Engineer: The target is a STAS/SEC14 domain-containing protein from Acidobacteriota.

Target sequence: MNKDRPYIIKLENREKYLYALVSGKTLTSEIAKMYWDEIAEMCCTLKKSKIMIEKDFVKSVSPPEMLEMGVYLGKILSGKKIAFLDQYKNESINELGKVIARNKGVIMRIFKNTEDAEKWLIGG

Starting minibinder: MSEELEATPEEERSPDFQEIVDAFVQYYRKHKDESAPRYLLRNGDPYERRMAAAALRRIAEEEQ

Modelled complex:
Amino acid sequence: MNKDRPYIIKLENREKYLYALVSGKTLTSEIAKMYWDEIAEMCCTLKKSKIMIEKDFVKSVSPPEMLEMGVYLGKILSGKKIAFLDQYKNESINELGKVIARNKGVIMRIFKNTEDAEKWLIGG
Amino acid sequence: MSEELEATPEEERSPDFQEIVDAFVQYYRKHKDESAPRYLLRNGDPYERRMAAAALRRIAEEEQ
Repeated sequence: MNKDRPYIIKLENREKYLYALVSGKTLTSEIAKMYWDEIAEMCCTLKKSKIMIEKDFVKSVSPPEMLEMGVYLGKILSGKKIAFLDQYKNESINELGKVIARNKGVIMRIFKNTEDAEKWLIGG
Repeated sequence: MSEELEATPEEERSPDFQEIVDAFVQYYRKHKDESAPRYLLRNGDPYERRMAAAALRRIAEEEQ
């Protein structure tokens, strides 16, 4: 890896979507912005409009930080279709991010397993 | 001033608007934390501020 990151990101160019696994210890606004920027850049490079992301951080950001991230997703990924999974029980805070991102034009849903996420992401 | 923070009739019927308001209220119910709508009330555009105000009114009603 040529980049020095405070997180691990694994990107897979799948036939119908970009897959991302992001992991670390504690999520911060700065870390979240960094990995979303990487995902958006890769989507542009690979000409993907669909993303499956799995988050593997024990702790999420604060509610205001999550709202800011939702707004930010609208800036960089508006119109993209995102299937979102979290390895931990962060349902309520992730819901805040999702509803704001959706308000800003991101087509986003939260899933409990990758099989359902893929079905929705590919089929609609 | 309160008129600026009242949801329009279209917003009251909007599933998207209500989804956001519901998310704020549900977060409060679980965590007793209203920092998200308070943040939007301070920093949001007029639409976001109306969402925040709607959520805070529902939260206040639950404390009665």

Analyst: Every structure and binding effect discussed here is a computational prediction, not a measurement.

Engineer: Is Y47H an improvement or a regression over the starting design?

Analyst: A predicted regression, so the starting design remains the incumbent. Y47, in the binder's helix 4, only grazes target N103, and the smaller histidine has no steady contact. Elsewhere, binder I20, H31 and A36 gain packing, while F24 loses target L67 and E19 loses its salt bridge to target K98. The cost may lie in these indirect shifts.

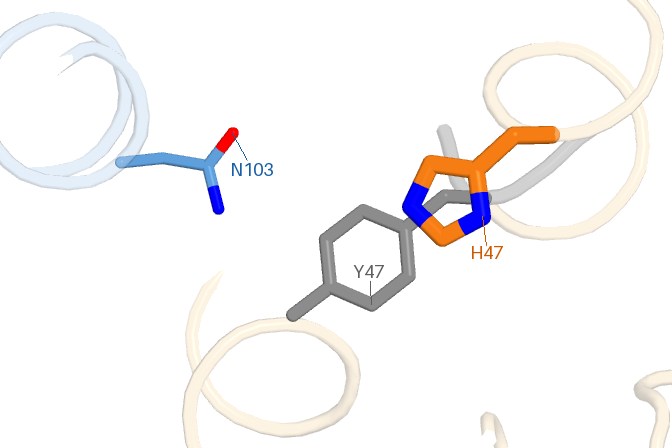
Y47H near target N103, with the old side chain gray, the new one orange and target residues blue. Only one of the repeated predictions is pictured each time, with dashes for its possible hydrogen bonds; the text follows the consensus of the predictions, so the two can differ.

Engineer: What happens to affinity with I20L+E48H?

Analyst: Predicted affinity falls sharply. In binder helix 2, leucine at 20 keeps target V99 but trades N103 for I100. In helix 4, E48 gives up its salt bridge to target K104, and the histidine hydrogen-bonds to N103 instead. Binder Y27 also loses target L96, and E19 loses target K98. Removing the charge pair at 48 is a plausible cost, but the two mutations can't be separated.

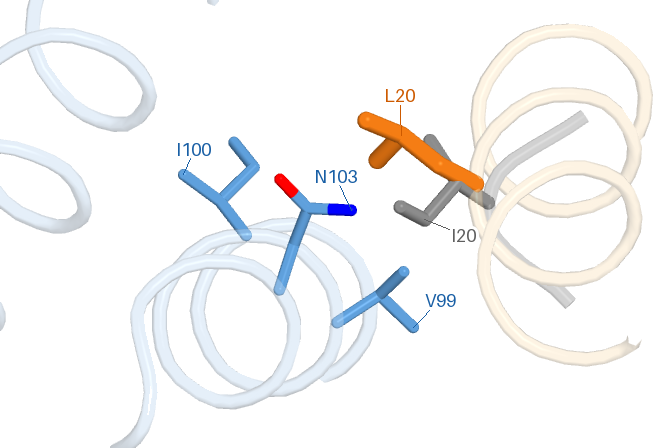
I20L beside target V99, I100 and N103.

Engineer: Suppose I say E19W+S35Y would impair recognition of the target. True?

Analyst: True, and severely, by the prediction. E19, in binder helix 2, forms salt bridges with target K98 and R102 and rests on V99, though it lies near the like-charged E95. Binder S35, in helix 3, sits against target P64. With bulky aromatics at both sites, the binder finds no reliable placement. Lost charge pairing or crowding could each be responsible.

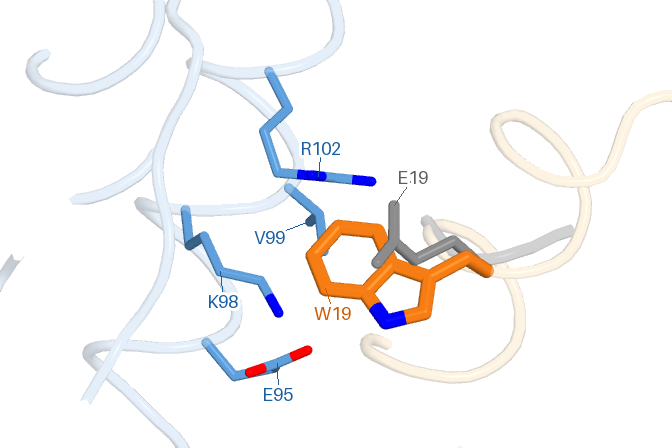
E19W laid onto the earlier pose, with target E95, K98, V99 and R102.

Engineer: Does A23V reduce binding?

Analyst: No, it increases predicted binding, and this design becomes the incumbent. The alanine in binder helix 2 reaches only target V99, whereas valine also meets E95 and L96. Its added methyl groups probably fill spare room against that target helix. Binder A36 also picks up target L96, and binder E19 no longer sits close to the negative charge of target E95.

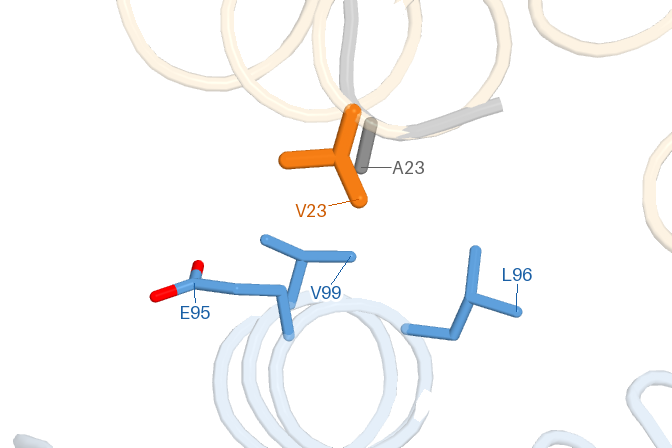
A23V with target E95, L96 and V99.

Engineer: Does the E19K variant retain less affinity than the incumbent?

Analyst: Yes, far less is predicted. The binder's glutamate pairs with target R102 and lies against V99. Lysine would put a positive charge beside that arginine, and the binder adopts a different pose, with K19 forming a salt bridge to target E91 and touching S92. I infer that the original arrangement depends on an acid here, and the new salt bridge doesn't compensate.

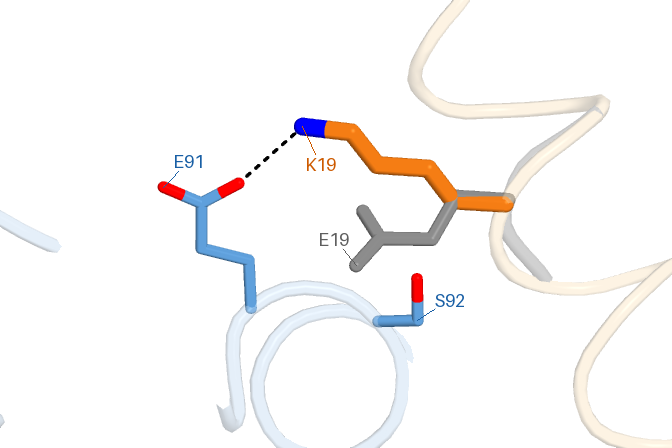
E19K with target E91 and S92, the old binder laid onto the new pose.

Engineer: Is L40W likely to gain or lose affinity?

Analyst: It's predicted to gain, so the incumbent now carries A23V+L40W. Leucine in binder helix 3 contacts target L67. Tryptophan keeps that contact and extends to I100, so its broad ring probably covers more of the hydrophobic surface between the two target helices. Binder Y27 and A36 lose target L96, but I20, H31 and A36 gain packing against target I100, S92 and P63, respectively.

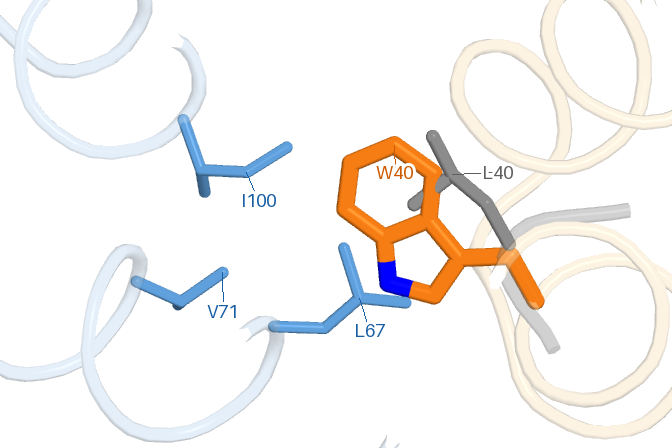
L40W with target L67, V71 and I100.

Engineer: Is Y27F a step forward or back from the incumbent?

Analyst: A large step back in predicted binding. Y27, in binder helix 2, nestles against target P63, S92 and I93. With phenylalanine the pose changes, and the ring lies against target L67, E68, V71 and I100. Only a hydroxyl is removed, and it may help hold the ring at a partly polar site. The tyrosine shows no hydrogen bond to the target, though, so that explanation is tentative.

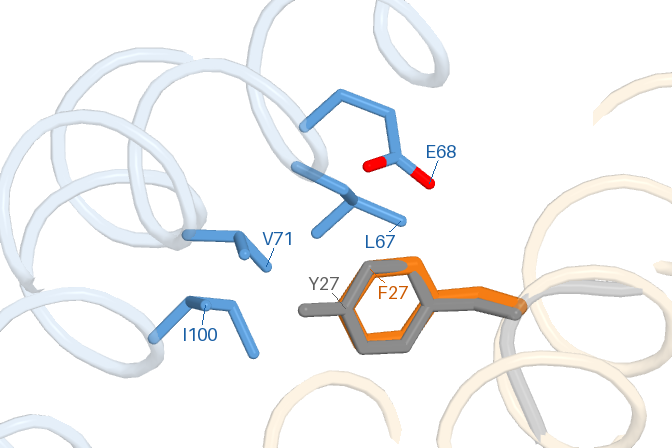
Y27F with target L67, E68, V71 and I100, the old binder laid onto the new pose.

Engineer: How does affinity respond to Y27W+Y39H?

Analyst: It drops steeply in the prediction. Binder W27 keeps the tyrosine's target partners. In binder helix 3, histidine at 39 retains target P64 and the hydrogen bond to E68, but packs against L67 in place of E68. Meanwhile binder H31 loses its hydrogen bond and packing with target S92, and V23 loses target E95. The larger ring at 27 may displace its neighbours, though either mutation could be responsible.

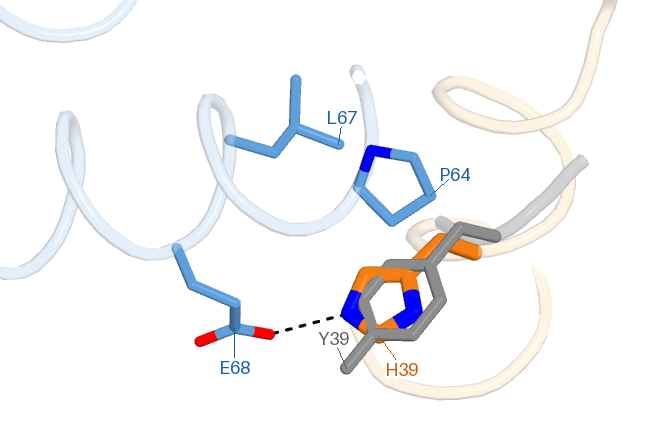
Y39H with target P64, L67 and E68.

Engineer: Would it be true to say E48D impairs recognition?

Analyst: No, predicted recognition stays about steady, and the incumbent stands. Aspartate is shorter by a methylene but still forms the salt bridge from binder helix 4 to target K104. Binder W40 also gains contact with that lysine, without evident benefit. The charge at 48 seems to matter more than the length.

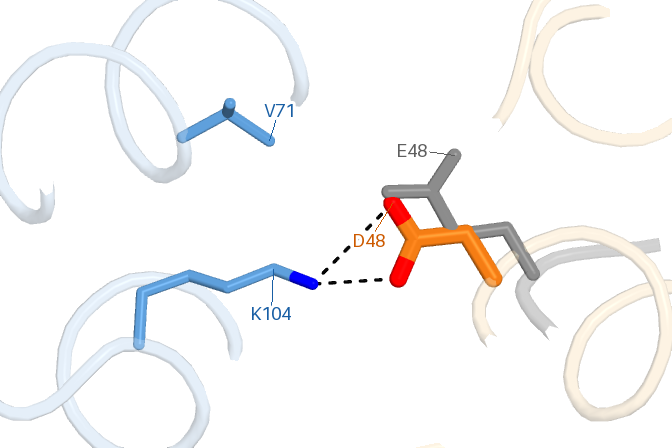
E48D with target V71 and K104.

Engineer: Does D33A+A36I weaken binding?

Analyst: Yes, predicted binding is much weaker. D33, in a binder loop, only brushes target P63, while A36 in helix 3 fits against target P63 and L67. The variant has no dependable pose. Isoleucine may be too large for the alanine's space, or losing the aspartate may unsettle the loop, and this design can't distinguish the two.

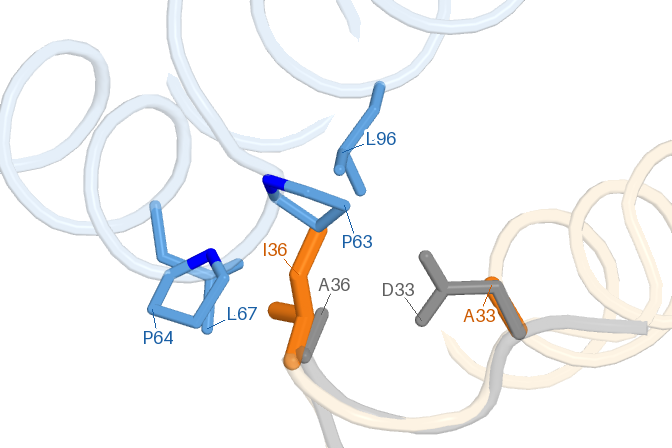
D33A+A36I laid onto the earlier pose, with target P63, P64, L67 and L96.

Engineer: Does E19K+F24L hold less affinity than the incumbent?

Analyst: Yes, it's expected to hold far less. Binder E19 pairs with target R102, and F24, also in helix 2, spans target L67 and L96. After both mutations, no convincing complex emerges. Leucine may cover that hydrophobic patch less well, but E19K alone is already very costly in the predictions, so this says little about F24L.

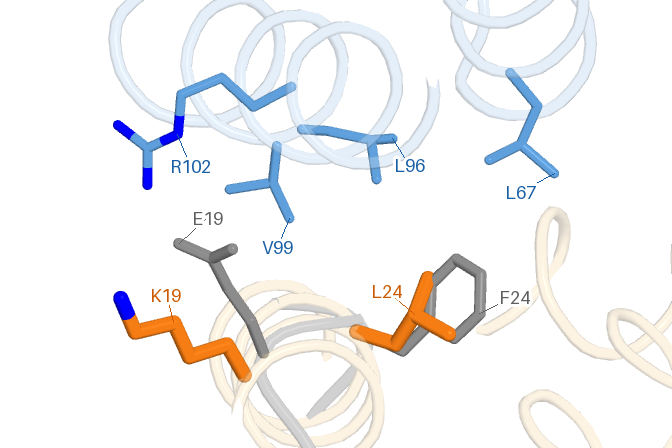
E19K+F24L laid onto the earlier pose, with target L67, L96, V99 and R102.

Engineer: Would you expect D16N+K30R to gain or lose affinity?

Analyst: Neither; predicted affinity roughly holds, and the pair isn't kept. Both sit in binder helix 2, with position 16 skimming target N103 and position 30 skimming target S92, before and after. These conservative mutations at the rim of the interface appear to have little to disturb.

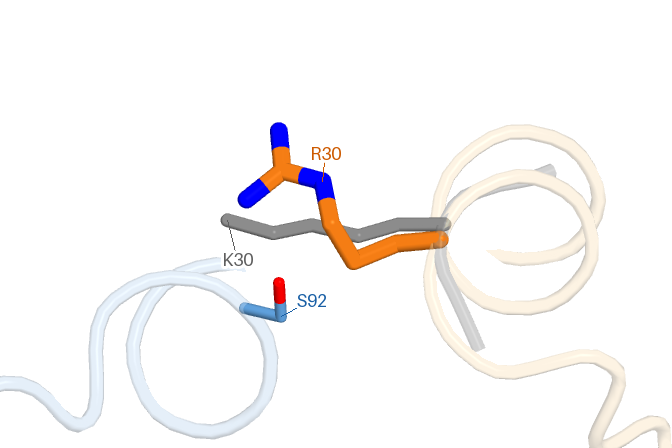
K30R near target S92.

Engineer: Is Y39P+E48T an improvement or a regression?

Analyst: A large predicted regression. Binder Y39 lies against target P64 and E68 and hydrogen-bonds to the latter, while binder E48 pairs with target K104. Proline removes the ring and hydroxyl and may distort helix 3, and threonine removes the charge. The model can't place this variant with confidence, and the blame can't be divided.

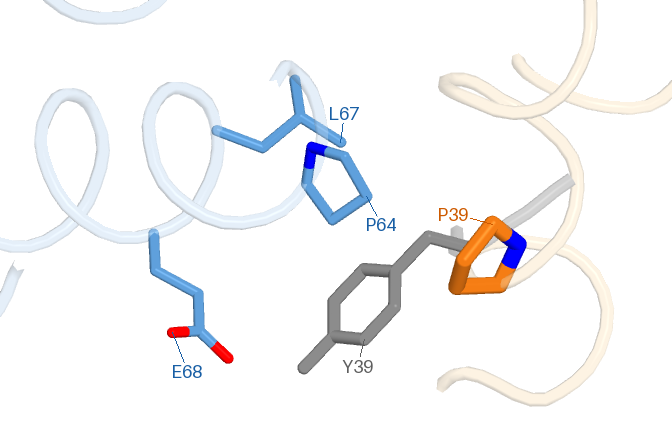
Y39P laid onto the earlier pose, with target P64, L67 and E68.

Engineer: What does E3A+I20V do to affinity?

Analyst: Predicted affinity rises, and both mutations join A23V+L40W in the incumbent. Binder position 3 is in a loop, with no steady target contact in either form. At 20, the smaller valine lets go of target V99 but keeps I100 and N103, and binder Y47 gains a hydrogen bond to target N103. Trimming the side chain may let the binder settle more comfortably, although E3A could also contribute.

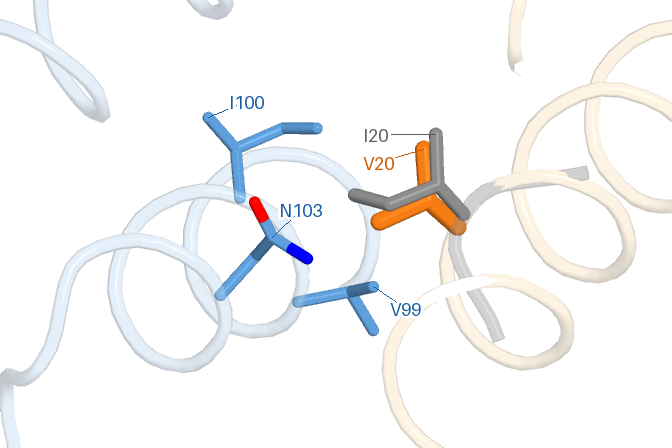
I20V with target V99, I100 and N103.

Engineer: True or false: M51Q would impair recognition?

Analyst: False; computed recognition is about the same, so the incumbent stays. Methionine in binder helix 4 has only glancing contact with target N103, and so does glutamine. The amide could in principle hydrogen-bond to that asparagine, but no such bond appears. The position seems too peripheral for this change in polarity to matter.

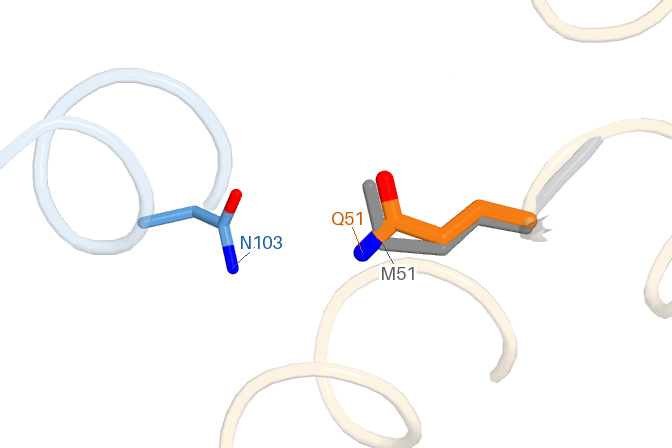
M51Q near target N103.

Engineer: Is binding reduced by E19Q+K30H?

Analyst: Yes, greatly, according to the prediction. Glutamine keeps roughly the shape of binder E19 but can't form its salt bridge with target R102, while binder K30 is only in passing contact with target S92. The variant has no well-defined pose. I suspect the lost charge at 19, which fits the other mutations there, but K30H isn't tested alone.

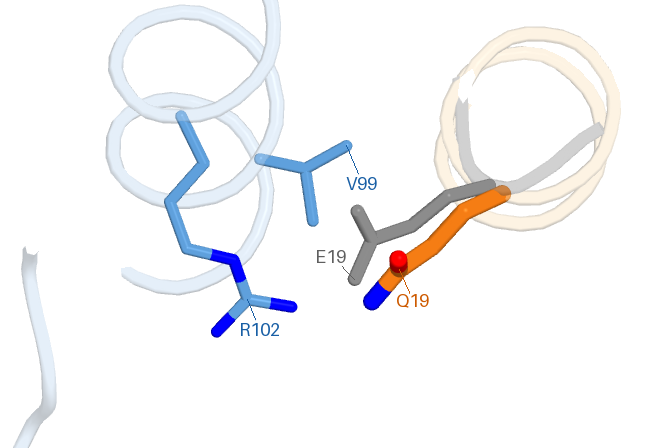
E19Q laid onto the earlier pose, with target V99 and R102.

Engineer: On the present incumbent, does E48D retain less affinity?

Analyst: No, it's predicted to retain about the same, and E48 stays. As before, the binder's aspartate preserves the salt bridge to target K104, and binder W40 gains contact with that lysine. Either acid appears to serve, with isoleucine or valine at binder position 20.

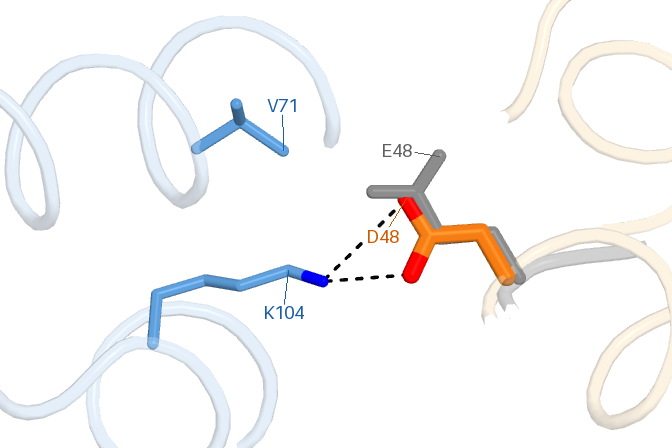
E48D beside target V71 and K104.

Engineer: Is V23Y likely to gain or lose affinity?

Analyst: It's predicted to lose a great deal. Binder V23 fits against target E95, L96 and V99, and with tyrosine no trustworthy pose is found. Since valine is favored over both alanine and tyrosine, I infer a shallow space, with room for a small branched side chain but not for a large ring.

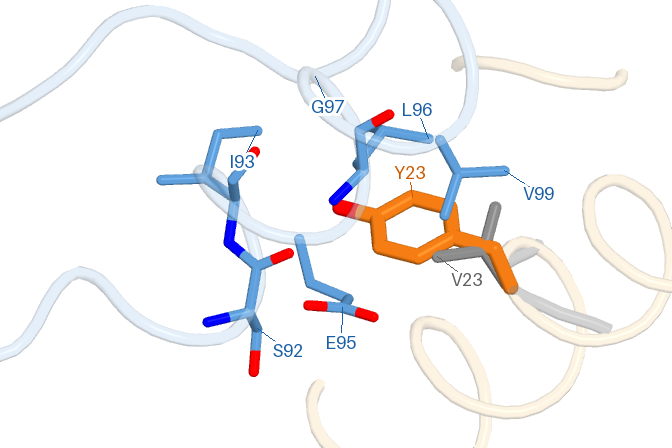
V23Y laid onto the earlier pose, with target S92, I93, E95, L96, G97 and V99.

Engineer: Is D33K+E48D better or worse than the incumbent?

Analyst: Far worse in predicted binding, with no reliable placement on the target. E48D alone keeps its pairing with target K104 and makes little difference, which points to D33K, by itself or in combination. Binder D33 hardly reaches target P63, so its contacts don't explain the loss. A role in shaping the binder's loop is possible.

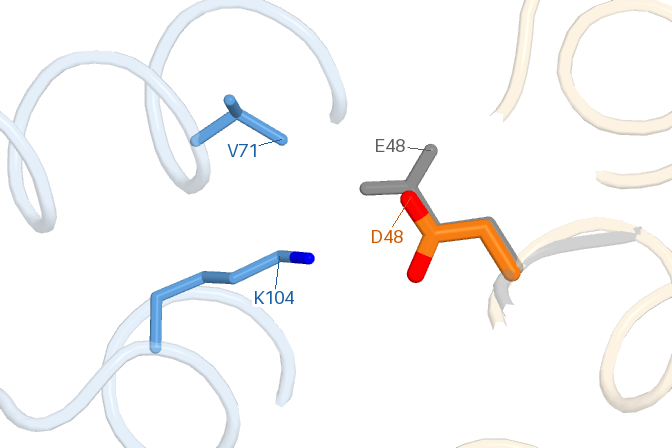
E48D laid onto the earlier pose, with target V71 and K104.

Engineer: Which design comes out best overall?

Analyst: The one carrying E3A+I20V+A23V+L40W. It's predicted to bind far better than the starting design, and its interface is modelled with confidence.

Its sequence: MSAELEATPEEERSPDFQEVVDVFVQYYRKHKDESAPRYWLRNGDPYERRMAAAALRRIAEEEQ

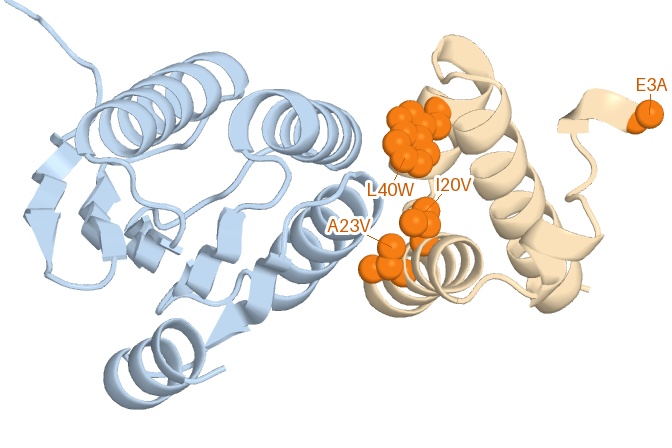
The whole final complex, with the target pale blue, the binder pale orange and side chains that differ from the start as orange spheres.

Engineer: What does this target want from a binder?

Analyst: The predictions favor closely fitted hydrophobic side chains from binder helices 2 and 3, covering target L67, L96, V99 and I100. Binder position 23 does best with valine, and 40 with a tryptophan reaching both target L67 and I100. F24 lies on the same patch. Valine at 20 suits target I100 and N103, though its benefit is only seen together with E3A.

Around that core, they favor binder acids facing the target's basic residues: glutamate at 19 for R102, and glutamate or aspartate at 48 for K104. They also favor keeping the binder's tyrosines, with Y27 against target P63, S92 and I93, Y39 hydrogen-bonded to target E68, and Y47 to target N103. Binder H31 adds a hydrogen bond to target S92, and the small S35 and A36 sit against target P64 and P63. Binder positions 16, 30 and 51 tolerate mild changes without a predicted gain.

The clearest things to avoid in the binder are lysine at 19, a large ring at 23, phenylalanine at 27 and histidine at 47. Added bulk at 35 or 36, proline at 39, and removing the acid at 33 or 48 also look unfavorable, though that evidence comes only from paired mutations.